# Side-chain recognition between a nanobody and a barstar domain protein

The target is a barstar (barnase inhibitor) domain-containing protein from Mycobacteriaceae.

Target sequence: MAHTVTLDKFLLHATDGPSCVAIRHETPSPVLPPAGVEFRTVDGGDAKTLDALFDAFAKVWEFPPWFGGNYAAFDDFMRDLDNMTDKALEKPPARGYLTEVTNSHLLLIDEPEVFSWFANKMSFYRDYYRDELTPPAAFALLLSAPADKLHEVGERWLSVGVQVSDVDA

Starting nanobody, numbered sequentially rather than by an antibody scheme: QVQLQESGGGLVQPGGSLRLSCAASGFTFSHYPMSWVRQAPGEGREWVSTINKAGDNTYYADSVKGRFTIARDNVKNTLYLLMDSLKSDDTAVYYCARLRHRGHDYSYWGQGTQVTVSS

Predicted complex (target, then binder):
């Protein structure tokens, strides 16, 4: 019955595989990120519009107060998570940057015309952390939703050309 | 060892222009966003401007938008601030800073360069 992979295995393959986006199949426990992985959670119900999405990500990843809330700035800061989460120079760099979007069926539901842009940017951010960062790090997005919404979440991402994995976390 | 050294400050009349430079060494300059921060006498530090790693996106405090231009040269490891239409309120020591947390948490600072705008 298991067609899912563990979160640790998914993150291992996200750097060199076809997908950095996964559907989290419902479990009774909160996500436990692997050691050395920075983890944040965004509620898709708080990210129904592009501006709300920008604000939600800026809050959880602690973008500067002068962030401005636009495409170019969002792209900058999503490729700068290492500098925003590095509290001390003597600590090892993070091995990865993981965002869970809960209620992901609601993400950008009020501005669906920009969903394809957001969905397809995930691989560009993954490629940055894989190819430009030293040492390389993983980048991934977990999508969760109520069980009766998971199929339509998967179909929505596939409809804009983004492959999604299935994770049991 | 990280080093940041500012230069190009001086005395200028209102409406004048100055170009500040910051020479960076001891780290991979192109891997970090860089900022200018200023401190007027008796005041706290005020963020002025930030430039991203590649130099193709820039951010400004409202008080300087349209008058100041930040730039960087990743080959020469140098940060710049071109200041036009200077006002007396721009009088401050200007610091080059390597951004760790945007706006308020900087890991490294230069010694600063004095800019004085006076008639």
């Amino acid at each position: 019955m298991a067609h899912t992979v563990t979160l640790d295995k998914f993150l291992l393959h996200a750097t060199d595989g076809p997908s950095c986006v996964a559907i989290r199949h419902e479990t009774p426990s909160p996500v436990l990120p692997p050691a050395g992985v920075e983890f944040r959670t965004v509620d898709g119900g708080d990210a129904k519009t592009l501006d709300a999405l920008f604000d939600a990500f800026a809050k959880v990843w602690e973008f500067p107060p002068w962030f401005g809330g636009n495409y170019a700035a969002f792209d900058d800061f999503m490729r700068d998570l290492d500098n925003m989460t590095d509290k001390a120079l003597e600590k090892p760099p993070a091995r990865g940057y993981l965002t869970e979007v809960t209620n992901s069926h609601l993400l950008l539901i009020d501005e669906p015309e920009v969903f394809s842009w957001f969905a397809n940017k995930m691989s560009f951010y993954r490629d940055y952390y894989r190819d430009e960062l030293t040492p390389p790090a993983a980048f991934a997005l977990l999508l969760s939703a109520p069980a009766d919404k998971l199929h339509e979440v998967g179909e929505r991402w596939l409809s804009v050309g983004v492959q999604v994995s299935d994770v049991d976390a | 060892q990280v080093q940041l050294q500012e230069s190009g400050g001086g005395l200028v009349q209102p409406g004048g222009s100055l170009r500040l430079s910051c020479a960076a060494s001891g780290f991979t300059f192109s891997h970090y966003p860089m900022s200018w921060v200023r401190q007027a006498p008796g005041e706290g530090r005020e963020w002025v401007s930030t430039i991203n790693k590649a130099g193709d996106n820039t951010y400004y405090a409202d008080s300087v938008k349209g008058r100041f231009t930040i730039a960087r040269d990743n080959v020469k490891n140098t940060l710049y601030l071109l200041m036009d239409s200077l006002k007396s309120d721009d009088t401050a020591v200007y610091y080059c800073a390597r951004l760790r947390h945007r706006g308020h948490d900087y890991s490294y600072w230069g010694q600063g360069t004095q800019v004085t705008v006076s008639s």

All structures here are computed rather than measured, as is every verdict on whether a mutation helps, harms or leaves binding alone.

## CDR1 and CDR3 at the rim

The first mutant combines H31->K in CDR1 with R102->K in CDR3. Both original residues are peripheral: H31 grazes target N83, and R102 brushes target P64 and P65. The pair is predicted to improve binding and becomes the template, the design on which further mutations are made. K31 still only grazes target N83, while K102 rests against target E62, close to the like charge of target K87. Binder K53 loses a salt bridge to target D82. These mixed changes do not clearly explain the gain, and neither mutation can be credited alone.

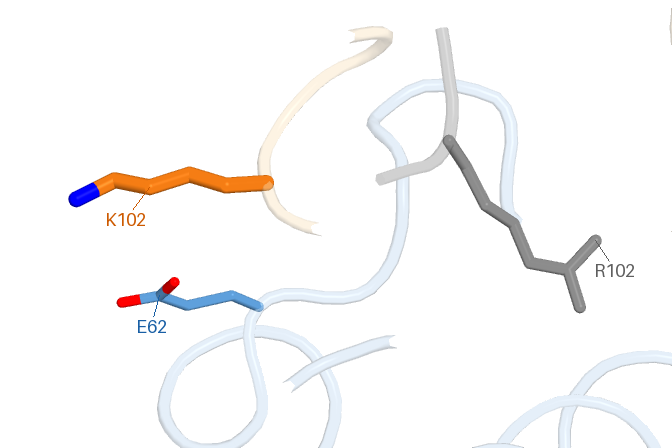
R102->K beside target E62, with the old side chain in gray, the new one in orange and target residues in blue. The close-ups each come from a single predicted structure, whose polar contacts are dashed; a bond that most other predictions lack is treated as absent in the text.

## CDR2 and the acidic helix

N57->V and Y59->K together alter CDR2. Both original side chains hydrogen-bond to target D76, and the ring of Y59 also lies against target W66, A73 and F77. Predicted affinity falls sharply, and the model cannot place the mutant reliably. Valine has no polar group to offer the aspartate, and lysine lacks a broad aromatic face, so either loss could be responsible.

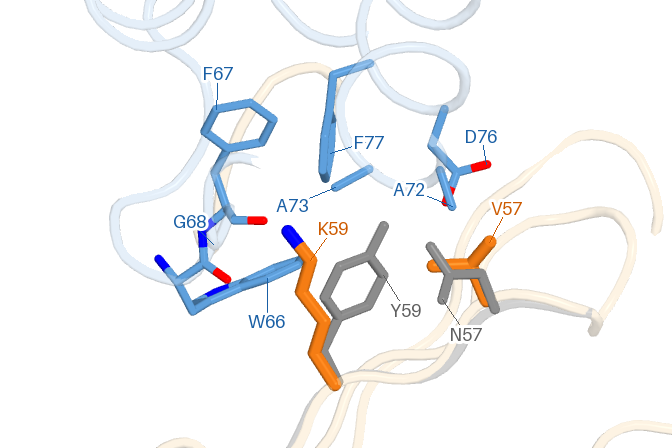
N57->V and Y59->K among target W66, A73, D76 and F77.

N57->K alone replaces the amide that bonds to target D76 with a long, positive side chain. This mutant is expected to be a far weaker binder than the template. No dependable bound structure emerges. Although lysine complements the aspartate's charge, the position probably depends more on the reach and geometry of asparagine.

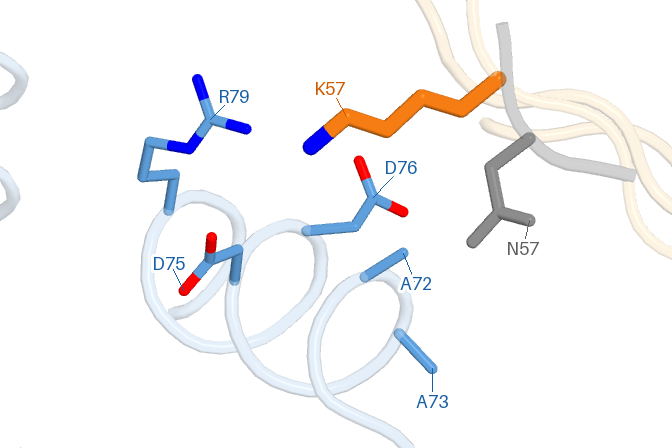
N57->K near target A72, D75, D76 and R79.

The next mutant pairs K53->N in CDR2 with H101->F in CDR3. K53 forms a salt bridge with target D80 and hydrogen-bonds to target Y128 and the backbone of target R79. H101 lies against target E62, M84 and K87, and its backbone bonds to that of target N83. The calculation strongly disfavors the pair and leaves the binding mode uncertain. Asparagine lacks the charge and probably the length for the lysine's network, while phenylalanine gives up histidine's polar ring atoms. Their separate costs are unknown.

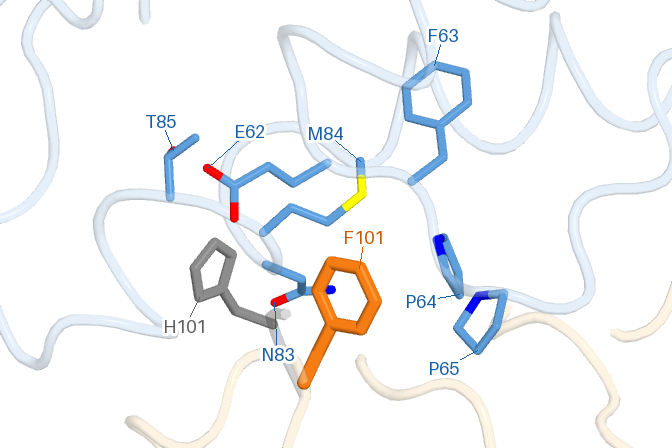
H101->F with target E62, P64, N83 and M84.

## The flank of CDR3

K102->R restores the starting arginine, and H104->V accompanies it. In the template, K102 rests on target E62 and H104 on target P65. Predicted affinity rises, and this mutant becomes the template. R102 only skims target E62 and P65, and V104 has no lasting contact with the target, so the contacts do not account for the improvement. An effect on the shape of the loop is possible, but neither mutation is isolated.

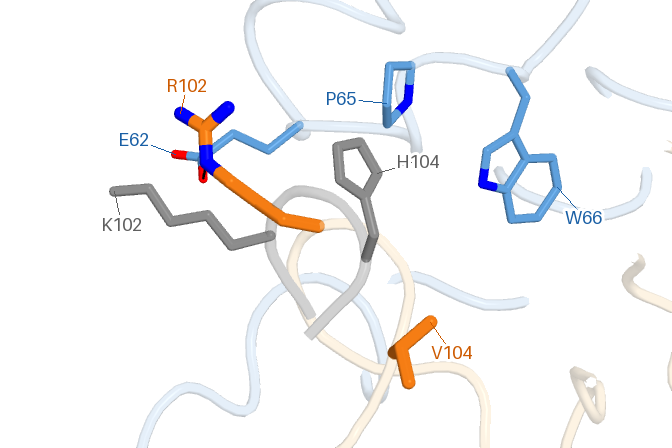
K102->R and H104->V near target E62, P65 and W66.

## CDR1 against the acidic helix

P33->F puts an aromatic ring in CDR1, where proline touches target D80. The mutation is favored by the calculation and is carried forward. F33 keeps that contact and extends to target D76 and F77. The likely benefit is a better filled interface, with the ring meeting the target's phenylalanine and lying along the aspartates without adding charge.

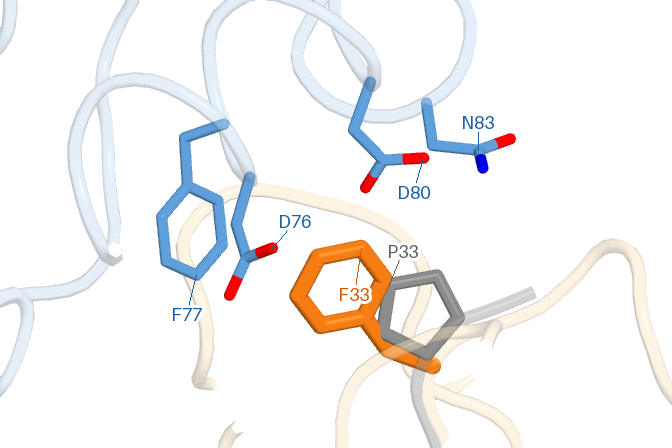
P33->F with target D76, F77, D80 and N83.

F33->E exchanges that ring, which covers target D76, F77 and D80, for a carboxylate. By the model, the mutant is far less likely to bind, and it has no trustworthy placement on the target. Repulsion from the neighboring aspartates probably compounds the loss of nonpolar surface.

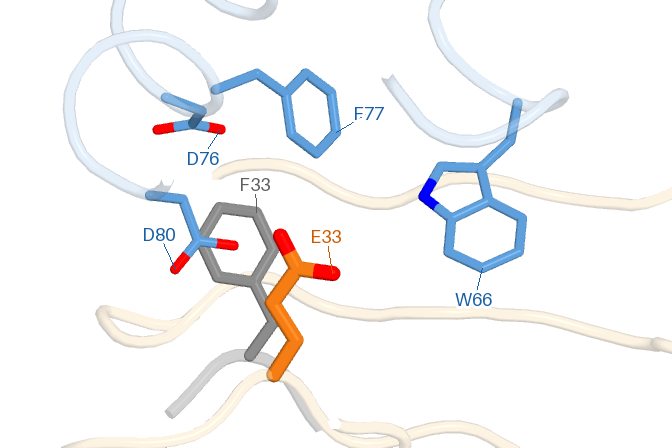
F33->E with target W66, D76, F77 and D80.

K31->S and F33->G shrink two CDR1 residues. In the current template, K31 hydrogen-bonds to the backbone of target E132, while F33 sits on the helix around target F77. The pair is predicted to impair binding severely. The nanobody shifts, S31 bonds through its backbone to target N83, and G33 makes no persistent contact. Binder H101 also loses a hydrogen bond to target E62. A gap left by the ring is a plausible cause, though the serine may contribute.

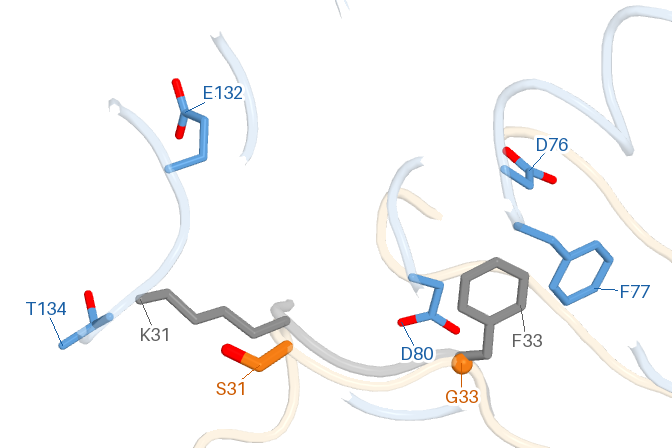
K31->S and F33->G with target D76, F77, D80 and E132.

F33->S, on its own, places a small hydroxyl where the ring meets target D76, F77 and D80. A weaker binder is expected. S33 scarcely reaches target D80. In CDR3, R100 gains a hydrogen bond to the backbone of target D86 and H101 settles against target K87, but these additions apparently cannot replace the ring's packing.

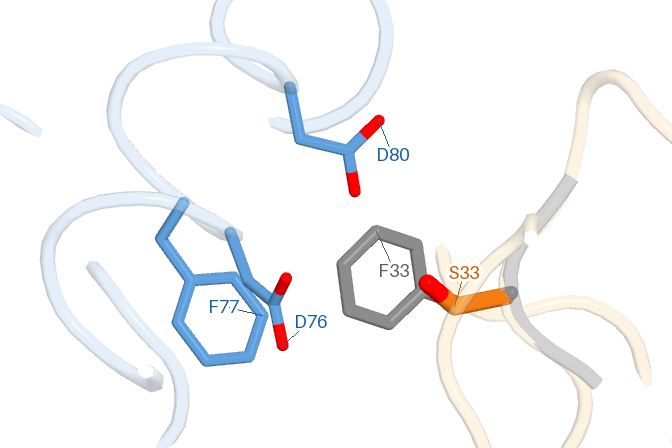
F33->S beside target D76, F77 and D80.

## Polar contacts across the loops

N52->T in CDR2 comes with R100->L in CDR3. N52 lies against target D76 and hydrogen-bonds to it, while R100 leans on target A88. Predicted affinity falls steeply. T52 still touches target D76 but without the hydrogen bond, and L100 merely brushes target N83. Elsewhere, binder N57 gains packing against target D76 and binder Y108 bonds to target E90. The lost hydrogen bond and the removal of a positive charge near an acidic surface may both matter.

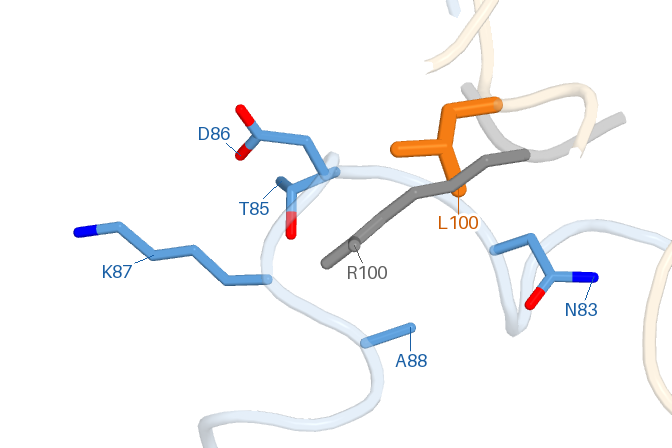
R100->L near target N83, D86, K87 and A88.

N52->S changes only the asparagine that touches and bonds to target D76. The calculation disfavors it. S52 hardly reaches the aspartate, binder D56 now lies close to that same negative charge, and binder H101 loses its hydrogen bond to target E62. Neither serine nor threonine reproduces the asparagine's bond, which suggests that their hydroxyls fall short of where the amide reaches.

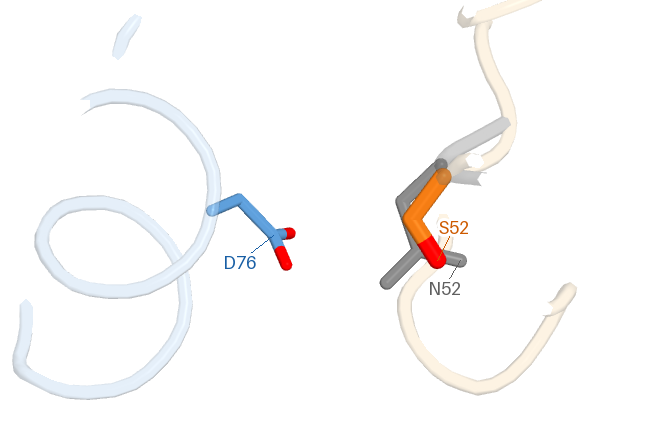
N52->S beside target D76.

F33->R brings a positive charge to the CDR1 position that rests on target D76, F77 and D80. The mutant is expected to be a much weaker binder. R33 does form salt bridges with the aspartates and still touches target F77, but binder N57 loses its bond to target D76 and binder H101 loses its packing on target M84. Burying a charge means stripping away its water, and that cost, together with the disturbed contacts, may outweigh the new ion pairs.

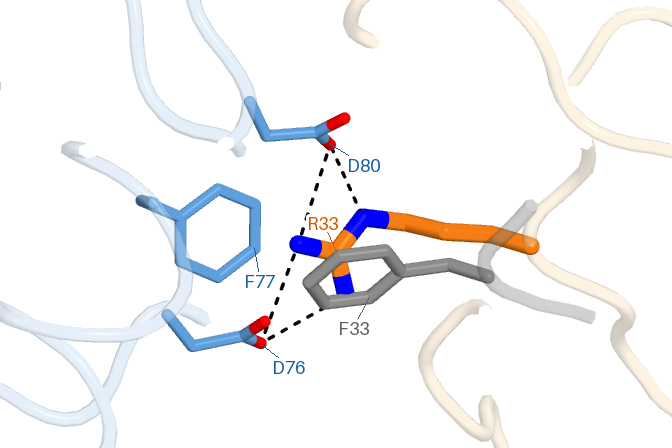
F33->R beside target D76, F77 and D80.

K31->Q neutralizes the CDR1 lysine that bonds to the backbone of target E132. This mutation is predicted to impair binding. Q31 hydrogen-bonds to the backbones of target E132 and T134, and its own backbone bonds to target N83. Other contacts appear too, including binder Y32 against target K87 and a salt bridge from binder K53 to target D82. The contacts do not explain the decline, although lysine may supply a longer-range attraction to the acidic target.

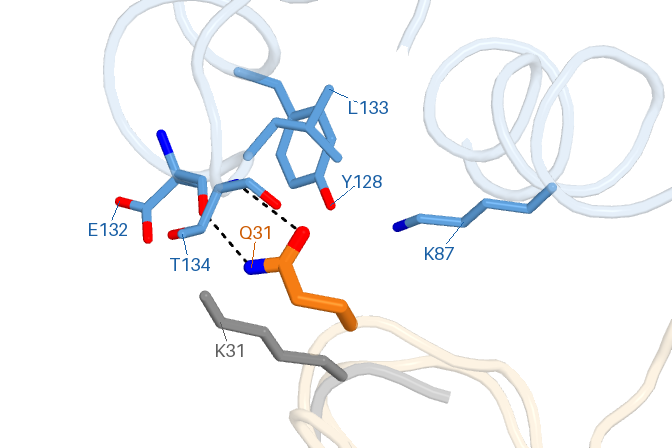
K31->Q near target Y128, E132 and T134.

## The surface around target W66 and D76

Y59->R replaces the CDR2 tyrosine that spans target W66, A73 and F77 and bonds to target D76. Binding becomes far less likely, by the model. R59 keeps contact with target W66 and finds the backbone of target F67, but gives up the tyrosine's other partners. Tyrosine seems to suit this site because its rigid ring covers nonpolar surface while aiming a hydroxyl at the aspartate.

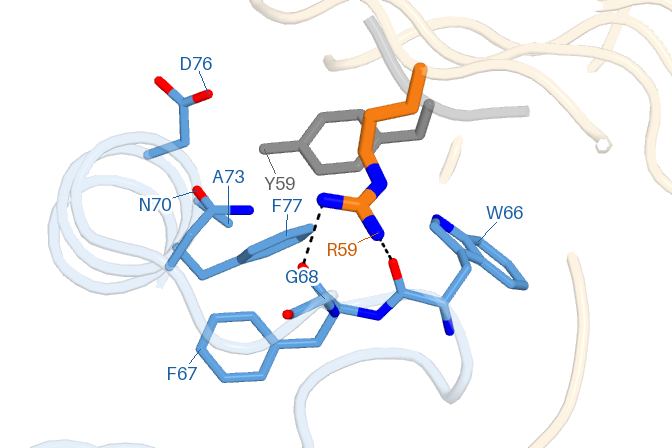
Y59->R among target W66, F67, A73, D76 and F77.

N57->R offers a different cation in place of the amide bonded to target D76. Predicted affinity falls, though less drastically than with lysine in the earlier template. R57 forms a salt bridge with target D76 and lies against target A72. Even with the charges paired, a compact neutral hydrogen-bond donor appears to fit this crowded spot better.

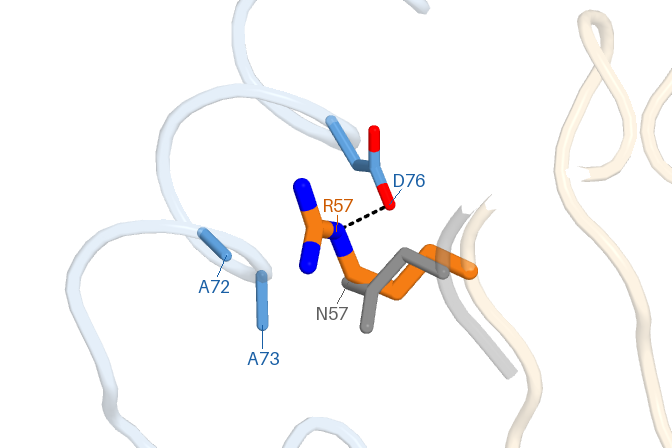
N57->R with target A72, A73 and D76.

## The helix face and the loop at target E62

F33->Y in CDR1 is combined with R102->G in CDR3. F33 covers target D76, F77 and D80, and R102, in this template, lies against target E62 and forms a salt bridge with it. The pair is heavily disfavored by the calculation. Y33 preserves the ring's contacts and adds a hydrogen bond to the backbone of target D76, while G102 makes only glancing contacts. Binder K31 loses its bond to target E132, and binder H101 loses its bond to target E62 and its packing on target M84. The extra hydroxyl may displace the binder, or glycine may loosen CDR3, but this mutant cannot distinguish the two.

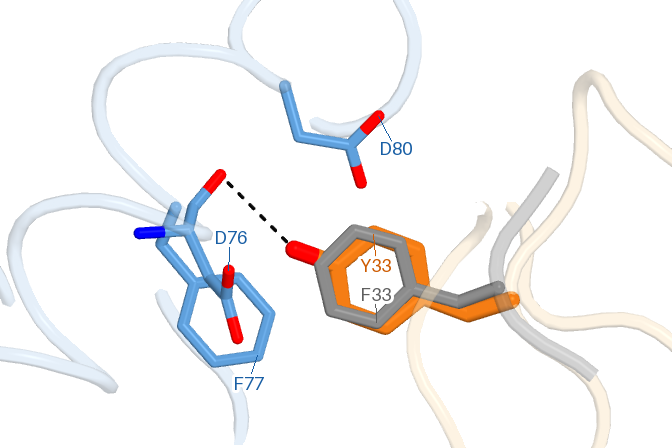
F33->Y beside target D76, F77 and D80.

R102->Q substitutes a neutral amide for the arginine paired with target E62. It is predicted to improve binding and joins the template. Q102 has no sustained contact with the target, while its neighbor H101 gains packing against target K87. The salt bridge thus appears dispensable. Glutamine may let H101 seat more fully, perhaps by removing a positive charge from the vicinity of the target's lysine.

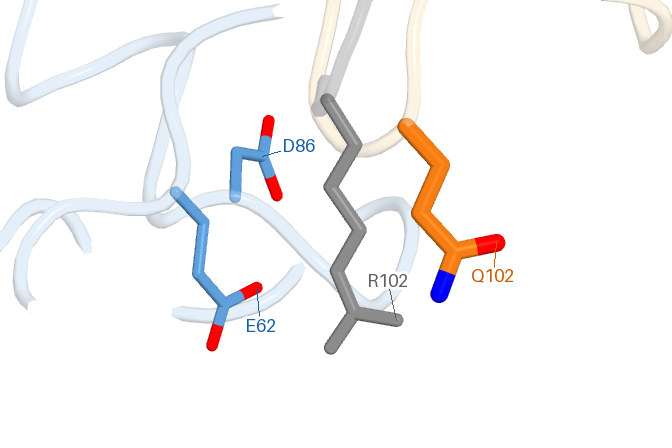
R102->Q with target E62 and D86.

## The interface as a whole

The best design carries H31->K, P33->F, R102->Q and H104->V. It is expected to be a much stronger binder than the starting nanobody, and its interface is modelled with confidence.

Final sequence: QVQLQESGGGLVQPGGSLRLSCAASGFTFSKYFMSWVRQAPGEGREWVSTINKAGDNTYYADSVKGRFTIARDNVKNTLYLLMDSLKSDDTAVYYCARLRHQGVDYSYWGQGTQVTVSS

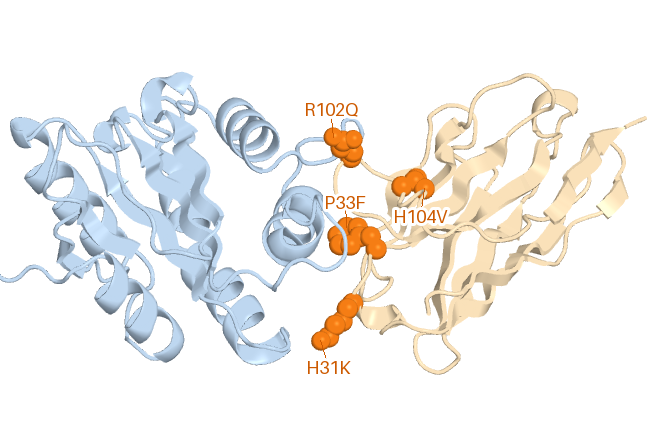
The whole final complex, with the target in pale blue, the binder in pale orange and side chains that differ from the start as orange spheres.

The predictions favor a binder that meets the target's acidic helix with aromatic rings and well-placed neutral donors. Binder F33 covers target D76, F77 and D80, and binder Y59 links the nonpolar patch at target W66 to D76. Asparagines at binder positions 52 and 57 add their hydrogen bonds to that same aspartate. Binder W47, T50 and L99 also surround target W66, although none of them is varied.

Binder K53 pairs with target D80, binder R100 pairs with target D86, and binder H101 fits among target E62, M84 and K87. These look worth keeping, with the caution that each is changed only alongside another mutation. At the rim, the calculation prefers lysine to glutamine at binder position 31, but glutamine to arginine at 102. The separate contribution of binder V104 is unknown.

The predictions argue against small or charged residues at binder position 33, short hydroxyl side chains at 52, and long cations at 57 or 59. Around target D76, they reward shape and hydrogen-bond geometry over an added salt bridge.